# Tuning a minibinder against the UPF0125 protein YPO1103

The binder covered a patch of β-strands and neighbouring loops on the bacterial UPF0125 protein YPO1103/y3077/YP_1053, where exposed tyrosines lay among charged and small polar side chains. All structures and outcomes here were computed, with no affinity measured.

Target sequence: MPDIRVEVVYALSERQYLRTVSLVVGSTVEDAIKASGLLELRPDIDLEKNKVGIYSRPVKLGDKLNDGDRVEIYRPLIADPKELRRQRAEQAKK

Starting minibinder, 85 residues: EEFSEEEIKDIRMHLELKKDAVKKQGKKYAKKSVAKIARRNFRRTLEKIYGKERVKYLKNLPKDVKKEIEDFFNDLKKEYGISDQ

This is the structural model for those sequences.
């Protein structure tokens, strides 16, 4: 099977974590993220919570990739103020 | 209602990602549609992250941030021949 090369970036406001991976044609966004090693490098990434995109366009984890795509993982902690308040309440102990 | 300083930094980061995406992918669209598509995708990404309700408050961003955003999309209109001439 021919391979494609894609980039995977975890895009935080203060820094970006970028990896390049080779995948078989037909691979998905989720496949690229798993192959990138970013899930191991940043355990705070949770594919059920983090939104993803390709070149700043929202996509789904099951969407297929093209050669040269850049998969982007976005930070989720800002998207739900109720969840943030609940987490702060739980963390309020010392 | 308002976006925090951390959230504003995130919005600027998304603007930079969109700038890069247009440079690499903008030619895939009809030239007159590039700015419209780019603005729509920028808004849609923010809606996925912050929710549709919060995105209504982009108008409340600091003036310099709003200008930065509008300048980019207005420049796209000019660059890609949308000047209606």
């Amino acid at each position: 099977m021919p391979d494609i090369r894609v980039e995977v970036v975890y895009a935080l406001s203060e820094r970006q974590y970028l990896r390049t991976v080779s995948l078989v044609v037909g691979s998905t966004v989720e496949d690229a993220i798993k192959a990138s090693g970013l899930l191991e490098l940043r355990p705070d990434i949770d594919l059920e919570k983090n939104k993803v995109g390709i070149y700043s366009r929202p996509v789904k984890l099951g969407d297929k990739l093209n050669d040269g795509d850049r998969v982007e993982i976005y930070r989720p902690l800002i998207a739900d103020p109720k969840e943030l308040r609940r987490q702060r309440a739980e963390q309020a102990k010392k | 209602e308002e976006f925090s300083e951390e959230e504003i930094k995130d919005i600027r980061m998304h603007l930079e990602l969109k700038k890069d995406a247009v440079k690499k992918q903008g030619k895939k669209y009809a030239k007159k549609s590039v700015a419209k598509i780019a603005r729509r995708n920028f808004r849609r990404t923010l809606e996925k992250i912050y929710g549709k309700e919060r995105v209504k408050y982009l108008k409340n961003l600091p003036k310099d941030v709003k200008k930065e955003i509008e300048d980019f999309f207005n420049d796209l209109k000019k660059e890609y021949g949308i000047s209606d001439q």

Initially, binder helix 1 placed Met13 on target Ala11, His14 on target Tyr74, and Ala21, Lys24 and Gln25 around target Tyr55, while its Asp20 formed a salt bridge with target Arg70. Helix 2 covered target Ser56, Pro58 and Tyr74. Each variant was compared with the parent sequence, meaning the best design up to that point.

## 1. Lys48Met + Ile49Val + Ile82Val

Predicted affinity was higher with these three swaps. In binder helix 2, Lys48 had rested on target Pro58, whereas methionine also reached target Lys51 and Tyr74. A flexible, uncharged chain plausibly suited those rings and the nearby positive charge. Binder Val49 stayed on target Tyr74, and loop position 82 remained outside the interface. No swap was isolated, and all three entered the parent sequence.

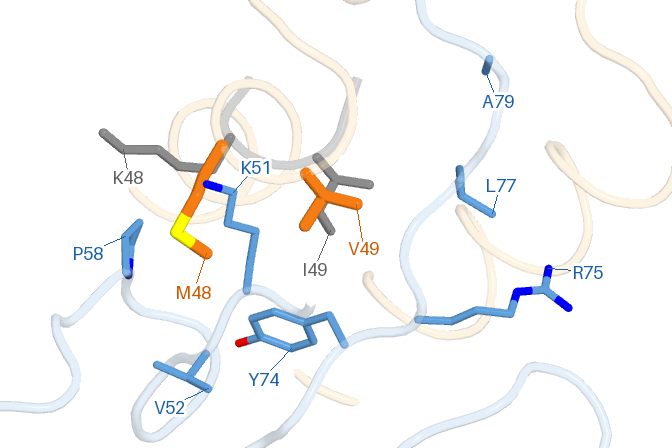
Lys48Met and Ile49Val near target Lys51, Pro58 and Tyr74, with old side chains gray, new ones orange and target residues blue. Throughout, dashed lines are the polar contacts of just the one model drawn; the text counts only contacts that most of the models share.

## 2. Asp10Asn + Tyr57Glu

This pair left predicted affinity about the same. In binder helix 1, Asp10 had formed a salt bridge with target Arg75 and touched target Leu77, while neutral asparagine simply lay against the arginine. Binder position 57, in helix 3, made no lasting contact either way. Neither swap was kept.

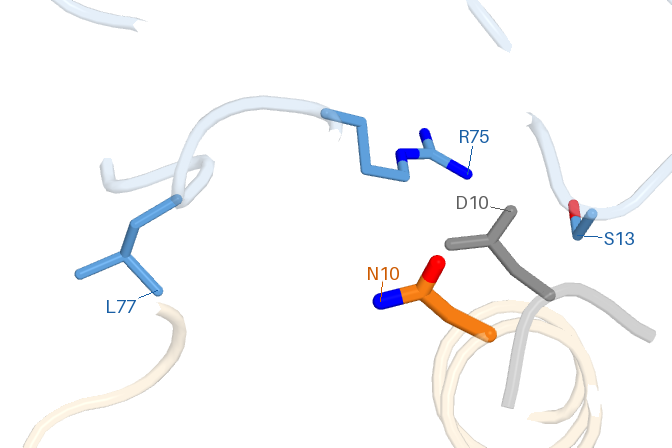
Asp10Asn beside target Ser13, Arg75 and Leu77.

## 3. Lys9Asn + His14Ile

The modelled interaction got weaker with these helix 1 swaps. Binder Asn9 settled against target Ser13, which lysine had only grazed, but Ile14 nearly lost the histidine's contact with target Tyr74. A flat ring may fit that tyrosine better than a branched chain, although the swaps were not separated.

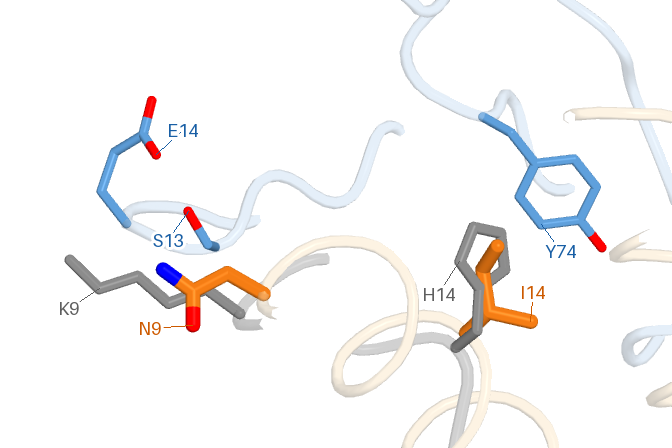
His14Ile and Lys9Asn with target Ser13, Glu14 and Tyr74.

## 4. Arg44Tyr + Tyr50Phe

Together, these helix 2 swaps gave a predicted loss. Binder position 44 still lay on target Pro58, and position 50 on target Leu77. The binder had given up a positive charge at one site and a hydroxyl at the other, but the contacts did not explain the result.

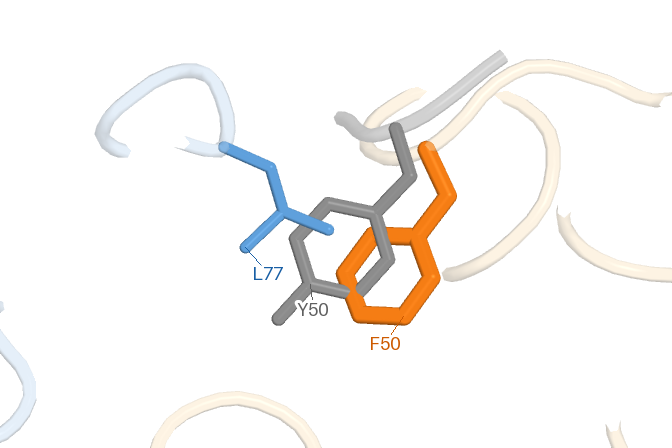
Tyr50Phe next to target Leu77.

## 5. Asp10Asn + Lys18Arg

This variant was more likely to bind, by the model. Binder Asn10 gave up the aspartate's salt bridge and lay against target Ser13 and Arg75. Further along helix 1, Arg18 hydrogen-bonded to target Ser56, where lysine had only rested, despite approaching the like-charged target Arg70.

The binder also shifted. Its Glu6 and Lys9 gained contact with target Ser13, including a backbone hydrogen bond from Glu6, while its Met13, Leu17 and Asp20 lost some packing. The benefit may have come from this reseating of the helix. Both swaps joined the parent sequence.

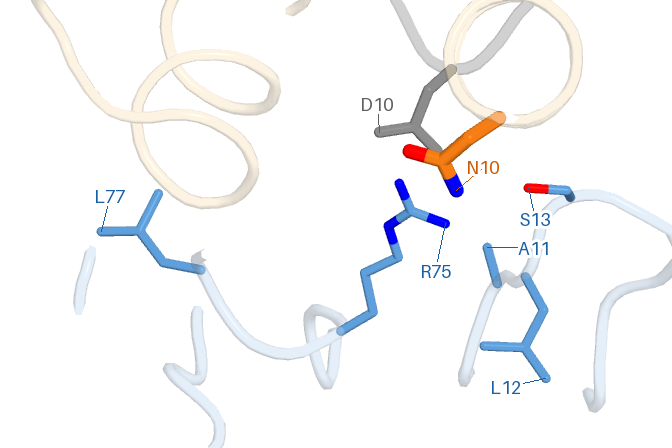
Asp10Asn among target Ala11, Leu12, Ser13, Arg75 and Leu77.

## 6. Gln25Tyr + Met48Asn

Predicted affinity was far lower for this pair. Binder Gln25 had contacted target Tyr55, and Met48 had spanned target Ser56, Pro58 and Tyr74. The variant could not be placed reliably, so its contacts were unknown. A bulky ring at 25 or a short polar chain at 48 could each have disturbed the fit.

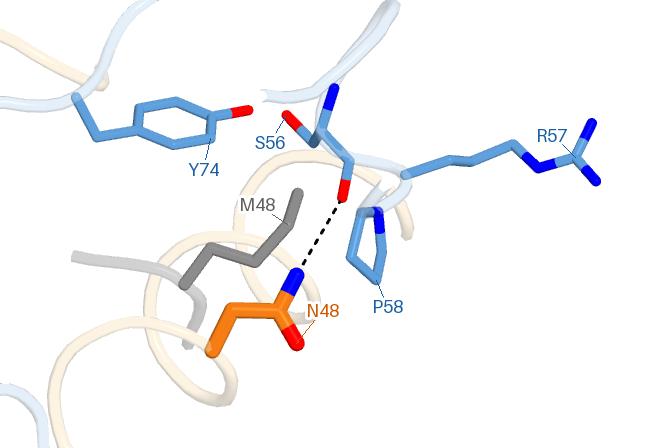
Met48Asn with target Ser56, Arg57, Pro58 and Tyr74.

## 7. Glu2Arg + Glu6Tyr

Replacing these two glutamates weakened the modelled interaction. Binder loop residue 2 lost its backbone hydrogen bond to target Arg88. Binder Tyr6 kept the packing and backbone bond at target Ser13, but lost the other hydrogen bond there and the salt bridge to target Arg75. The missing carboxylate at 6 was a plausible, unisolated cause.

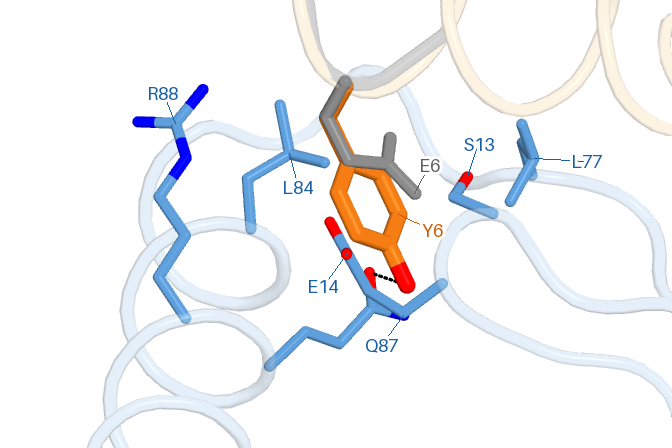
Glu6Tyr near target Ser13, Glu14 and Leu77, with the old binder laid onto the new pose.

## 8. Asn10Asp + Gln25Lys + Val49Ile

A large predicted loss followed these three swaps. Binder Asp10 regained its salt bridge with target Arg75 but left target Ser13. Binder Lys25 stayed on target Tyr55, and Ile49 kept target Tyr74 while losing Arg75. Elsewhere, backbone hydrogen bonds to target Ser13 and Ser56 disappeared, as did the salt bridge from binder Lys9 to target Glu14. The restored charge pair apparently could not compensate.

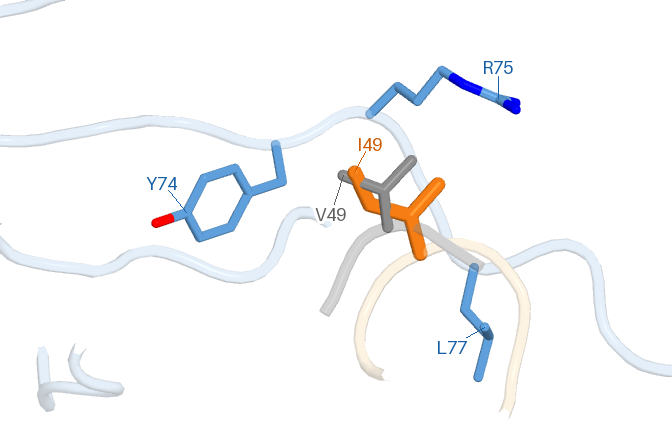
Val49Ile beside target Tyr74, Arg75 and Leu77.

## 9. Glu1Ala + Arg44Met + Arg54Glu

By the model, this combination was much less likely to bind. Locally it looked reasonable: Glu54 in binder helix 3 turned a repulsion with target Arg88 into a salt bridge, binder Met44 settled on target Pro58, and the binder's first residue remained peripheral. However, binder Glu6 and Asn10 lost contacts with target Ser13, which may have outweighed those additions.

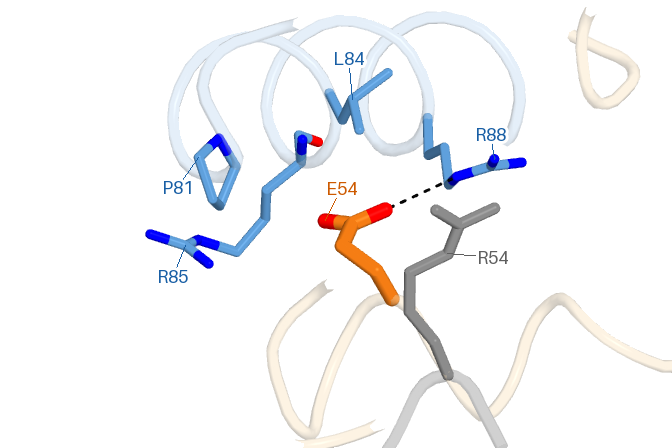
Arg54Glu with target Pro81, Leu84, Arg85 and Arg88.

## 10. Tyr50Gly

This single swap lowered predicted affinity. In binder helix 2, Tyr50 had leaned on target Arg75 and hydrogen-bonded to it, whereas glycine only brushed target Leu77. Binder Asn10 also lost its packing on that arginine, and Glu6 loosened at target Ser13. The ring probably supported this corner of the interface, and glycine may also have destabilized the helix.

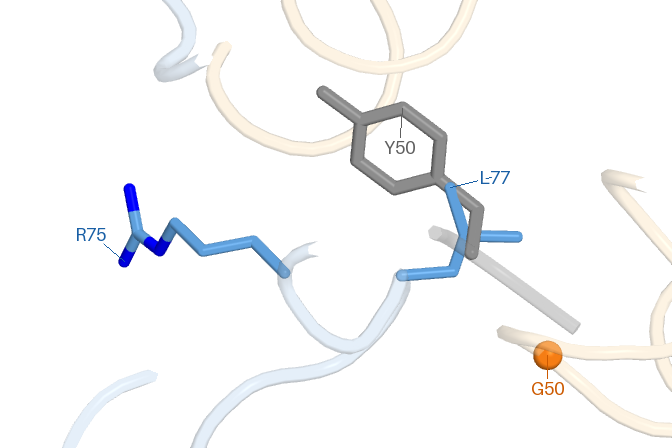
Tyr50Gly near target Arg75 and Leu77.

## 11. Lys9Leu + Met48His

The modelled interaction became much weaker with this pair. Binder Leu9 could not keep the lysine's salt bridge to target Glu14 and scarcely reached target Ser13, which also lost its bonds to binder Glu6. Binder His48 remained well surrounded, touching target Lys51, Pro58 and Tyr74 and hydrogen-bonding to the target Val52 backbone. The contacts pointed toward trouble in helix 1, without clearing the histidine.

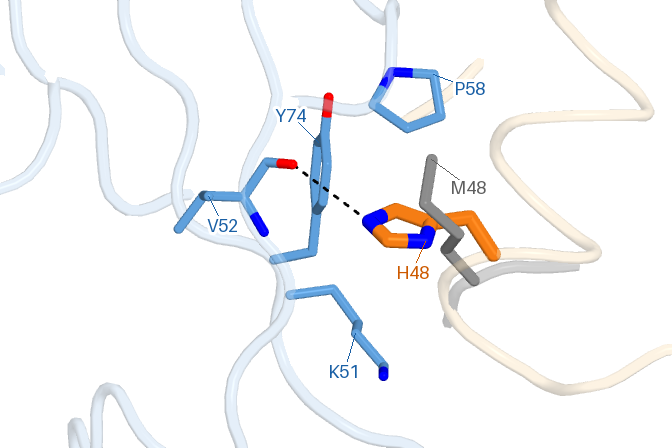
Met48His among target Lys51, Val52, Pro58 and Tyr74, with the old binder superimposed on the new pose.

## 12. Asp20Glu + Gln25Asn + Met48Ile

Predicted affinity fell sharply with these swaps, and no trustworthy binding arrangement emerged. In the parent sequence, the three binder residues had engaged target Arg70, Tyr55 and the Pro58/Tyr74 patch, respectively. Each swap preserved chemical class while changing length or branching, suggesting that shape mattered at one or more sites.

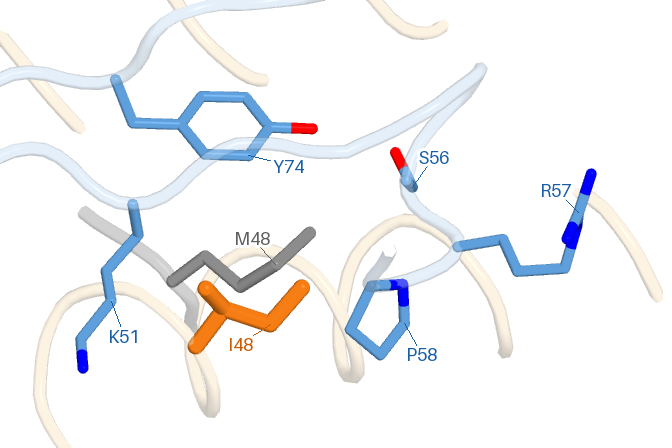
Met48Ile with target Lys51, Ser56, Pro58 and Tyr74.

## 13. Asn10Asp

On its own, this reversal produced a predicted loss. Binder Asp10 formed the salt bridge with target Arg75 but left target Ser13, while binder Glu6 and Lys9 lost contacts with target Ser13 and Glu14. This isolated asparagine as preferable in this parent sequence, perhaps because it let helix 1 sit against that loop. The larger drop in variant 8 suggested an additional cost from its other swaps.

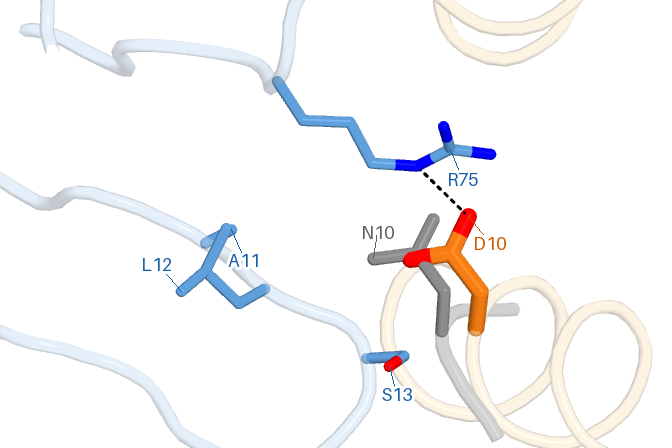
Asn10Asp beside target Ala11, Leu12, Ser13 and Arg75.

## 14. Asp20Glu

Lengthening this helix 1 acid made the design far less likely to bind, by the model. Binder Asp20 had paired with target Arg70 despite the nearby acidic target Glu7, but glutamate hardly touched the arginine. The extra methylene probably misplaced the carboxylate. This swap alone could have accounted for much of the decline in variant 12.

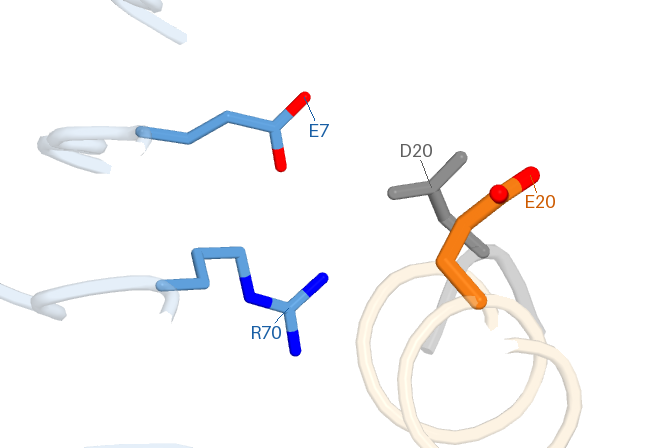
Asp20Glu with target Glu7 and Arg70.

## 15. Lys24Asp

This charge reversal in helix 1 brought a large predicted loss. Binder Lys24 had formed a salt bridge with target Glu7, and aspartate put a negative charge beside it instead. Turning attraction into repulsion was the likely cause, and a new salt bridge from binder Arg18 to target Glu72 did not rescue the variant.

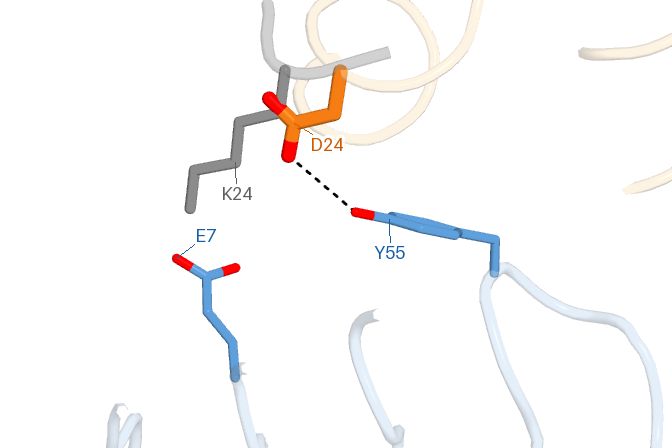
Lys24Asp near target Glu7 and Tyr55.

## 16. Thr45Ser

The modelled interaction got stronger with this helix 2 swap. Binder Thr45 had hydrogen-bonded to target Ser56 and touched target Tyr74, while serine nestled against both without that bond. Binder Leu17 now reached target Tyr74, and binder Arg18 exchanged its bond to target Ser56 for a salt bridge with target Glu72. Removing a methyl group may have let the neighbours settle more comfortably. Ser45 entered the parent sequence.

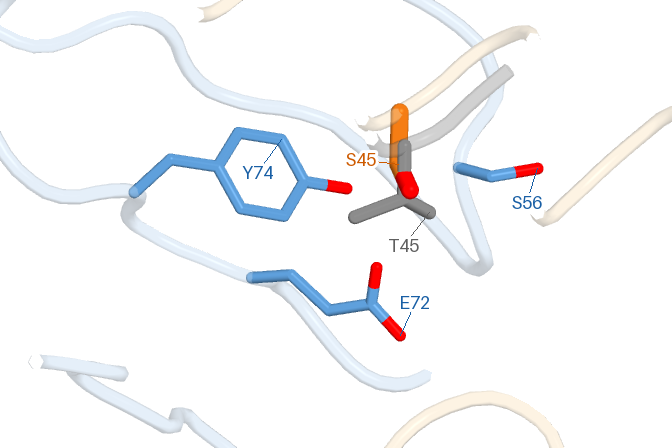
Thr45Ser beside target Ser56, Glu72 and Tyr74.

## 17. Glu6Leu + Arg18His + Ser45Pro

This trio had much lower predicted affinity. Binder Leu6 lost the glutamate's polar bonds to target Ser13 and Arg75, and His18 traded the salt bridge with target Glu72 for a hydrogen bond to target Ser56. Binder Pro45 kept the serine's contacts but, lacking a backbone NH, may have strained helix 2. Any of the three could have contributed.

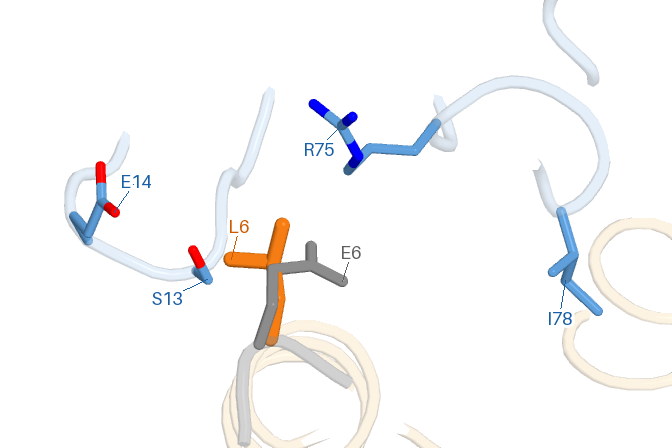
Glu6Leu with target Ser13, Glu14, Arg75 and Ile78.

## 18. Asn10Asp + His14Leu + Met48Phe

The predicted loss from these swaps was large, and their own contacts did not explain it. Binder Asp10 added a salt bridge to target Arg75, Leu14 stayed on target Tyr74, and Phe48 touched target Lys51, Val52, Pro58 and Tyr74. Elsewhere, helix 1 lost contacts with target Ala11, Ser13 and Arg15, hinting at a poorer overall fit. The parent sequence stayed unchanged.

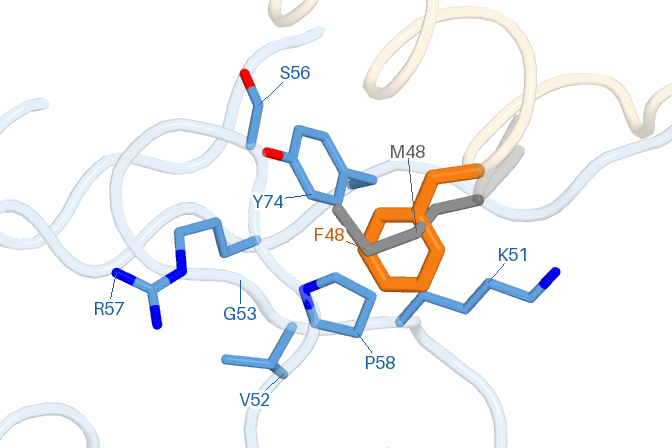
Met48Phe among target Lys51, Val52, Pro58 and Tyr74.

## What this target wants from a binder

The best design was variant 16, carrying Asp10Asn + Lys18Arg + Thr45Ser + Lys48Met + Ile49Val + Ile82Val. Its predicted affinity was far higher than the starting design's, and its interface was modelled with confidence.

Final sequence: EEFSEEEIKNIRMHLELRKDAVKKQGKKYAKKSVAKIARRNFRRSLEMVYGKERVKYLKNLPKDVKKEIEDFFNDLKKEYGVSDQ

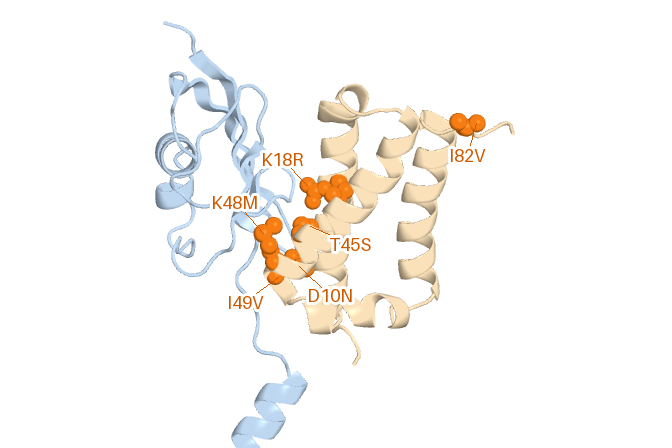
The whole final complex, with the target pale blue, the binder pale orange and side chains that differ from the start as orange spheres.

The predictions favored well-placed complementary charges on binder helix 1: a short acid, Asp20, facing target Arg70, and a base, Lys24, facing target Glu7. Around target Ser13 and Arg75, they favored neutral Asn10 on the binder, with the aromatic, hydrogen-bonding Tyr50 against the arginine. Beside target Ser56 and Tyr74, they preferred the binder's small Ser45 to threonine. Single swaps supported each of these choices.

Evidence for the binder's acidic Glu6, basic Lys9 and Arg18, and polar Gln25 came only from combined swaps. The same was true of its His14 ring, flexible Met48 and compact Val49, which gathered around target Tyr74.

By the model, the binder changes to avoid were a longer acid at 20, aspartate at 10 or 24, and removing the side chain at 50. Extra contacts or salt bridges often failed to raise predicted affinity when helix 1 also loosened from the target's Ser13 loop.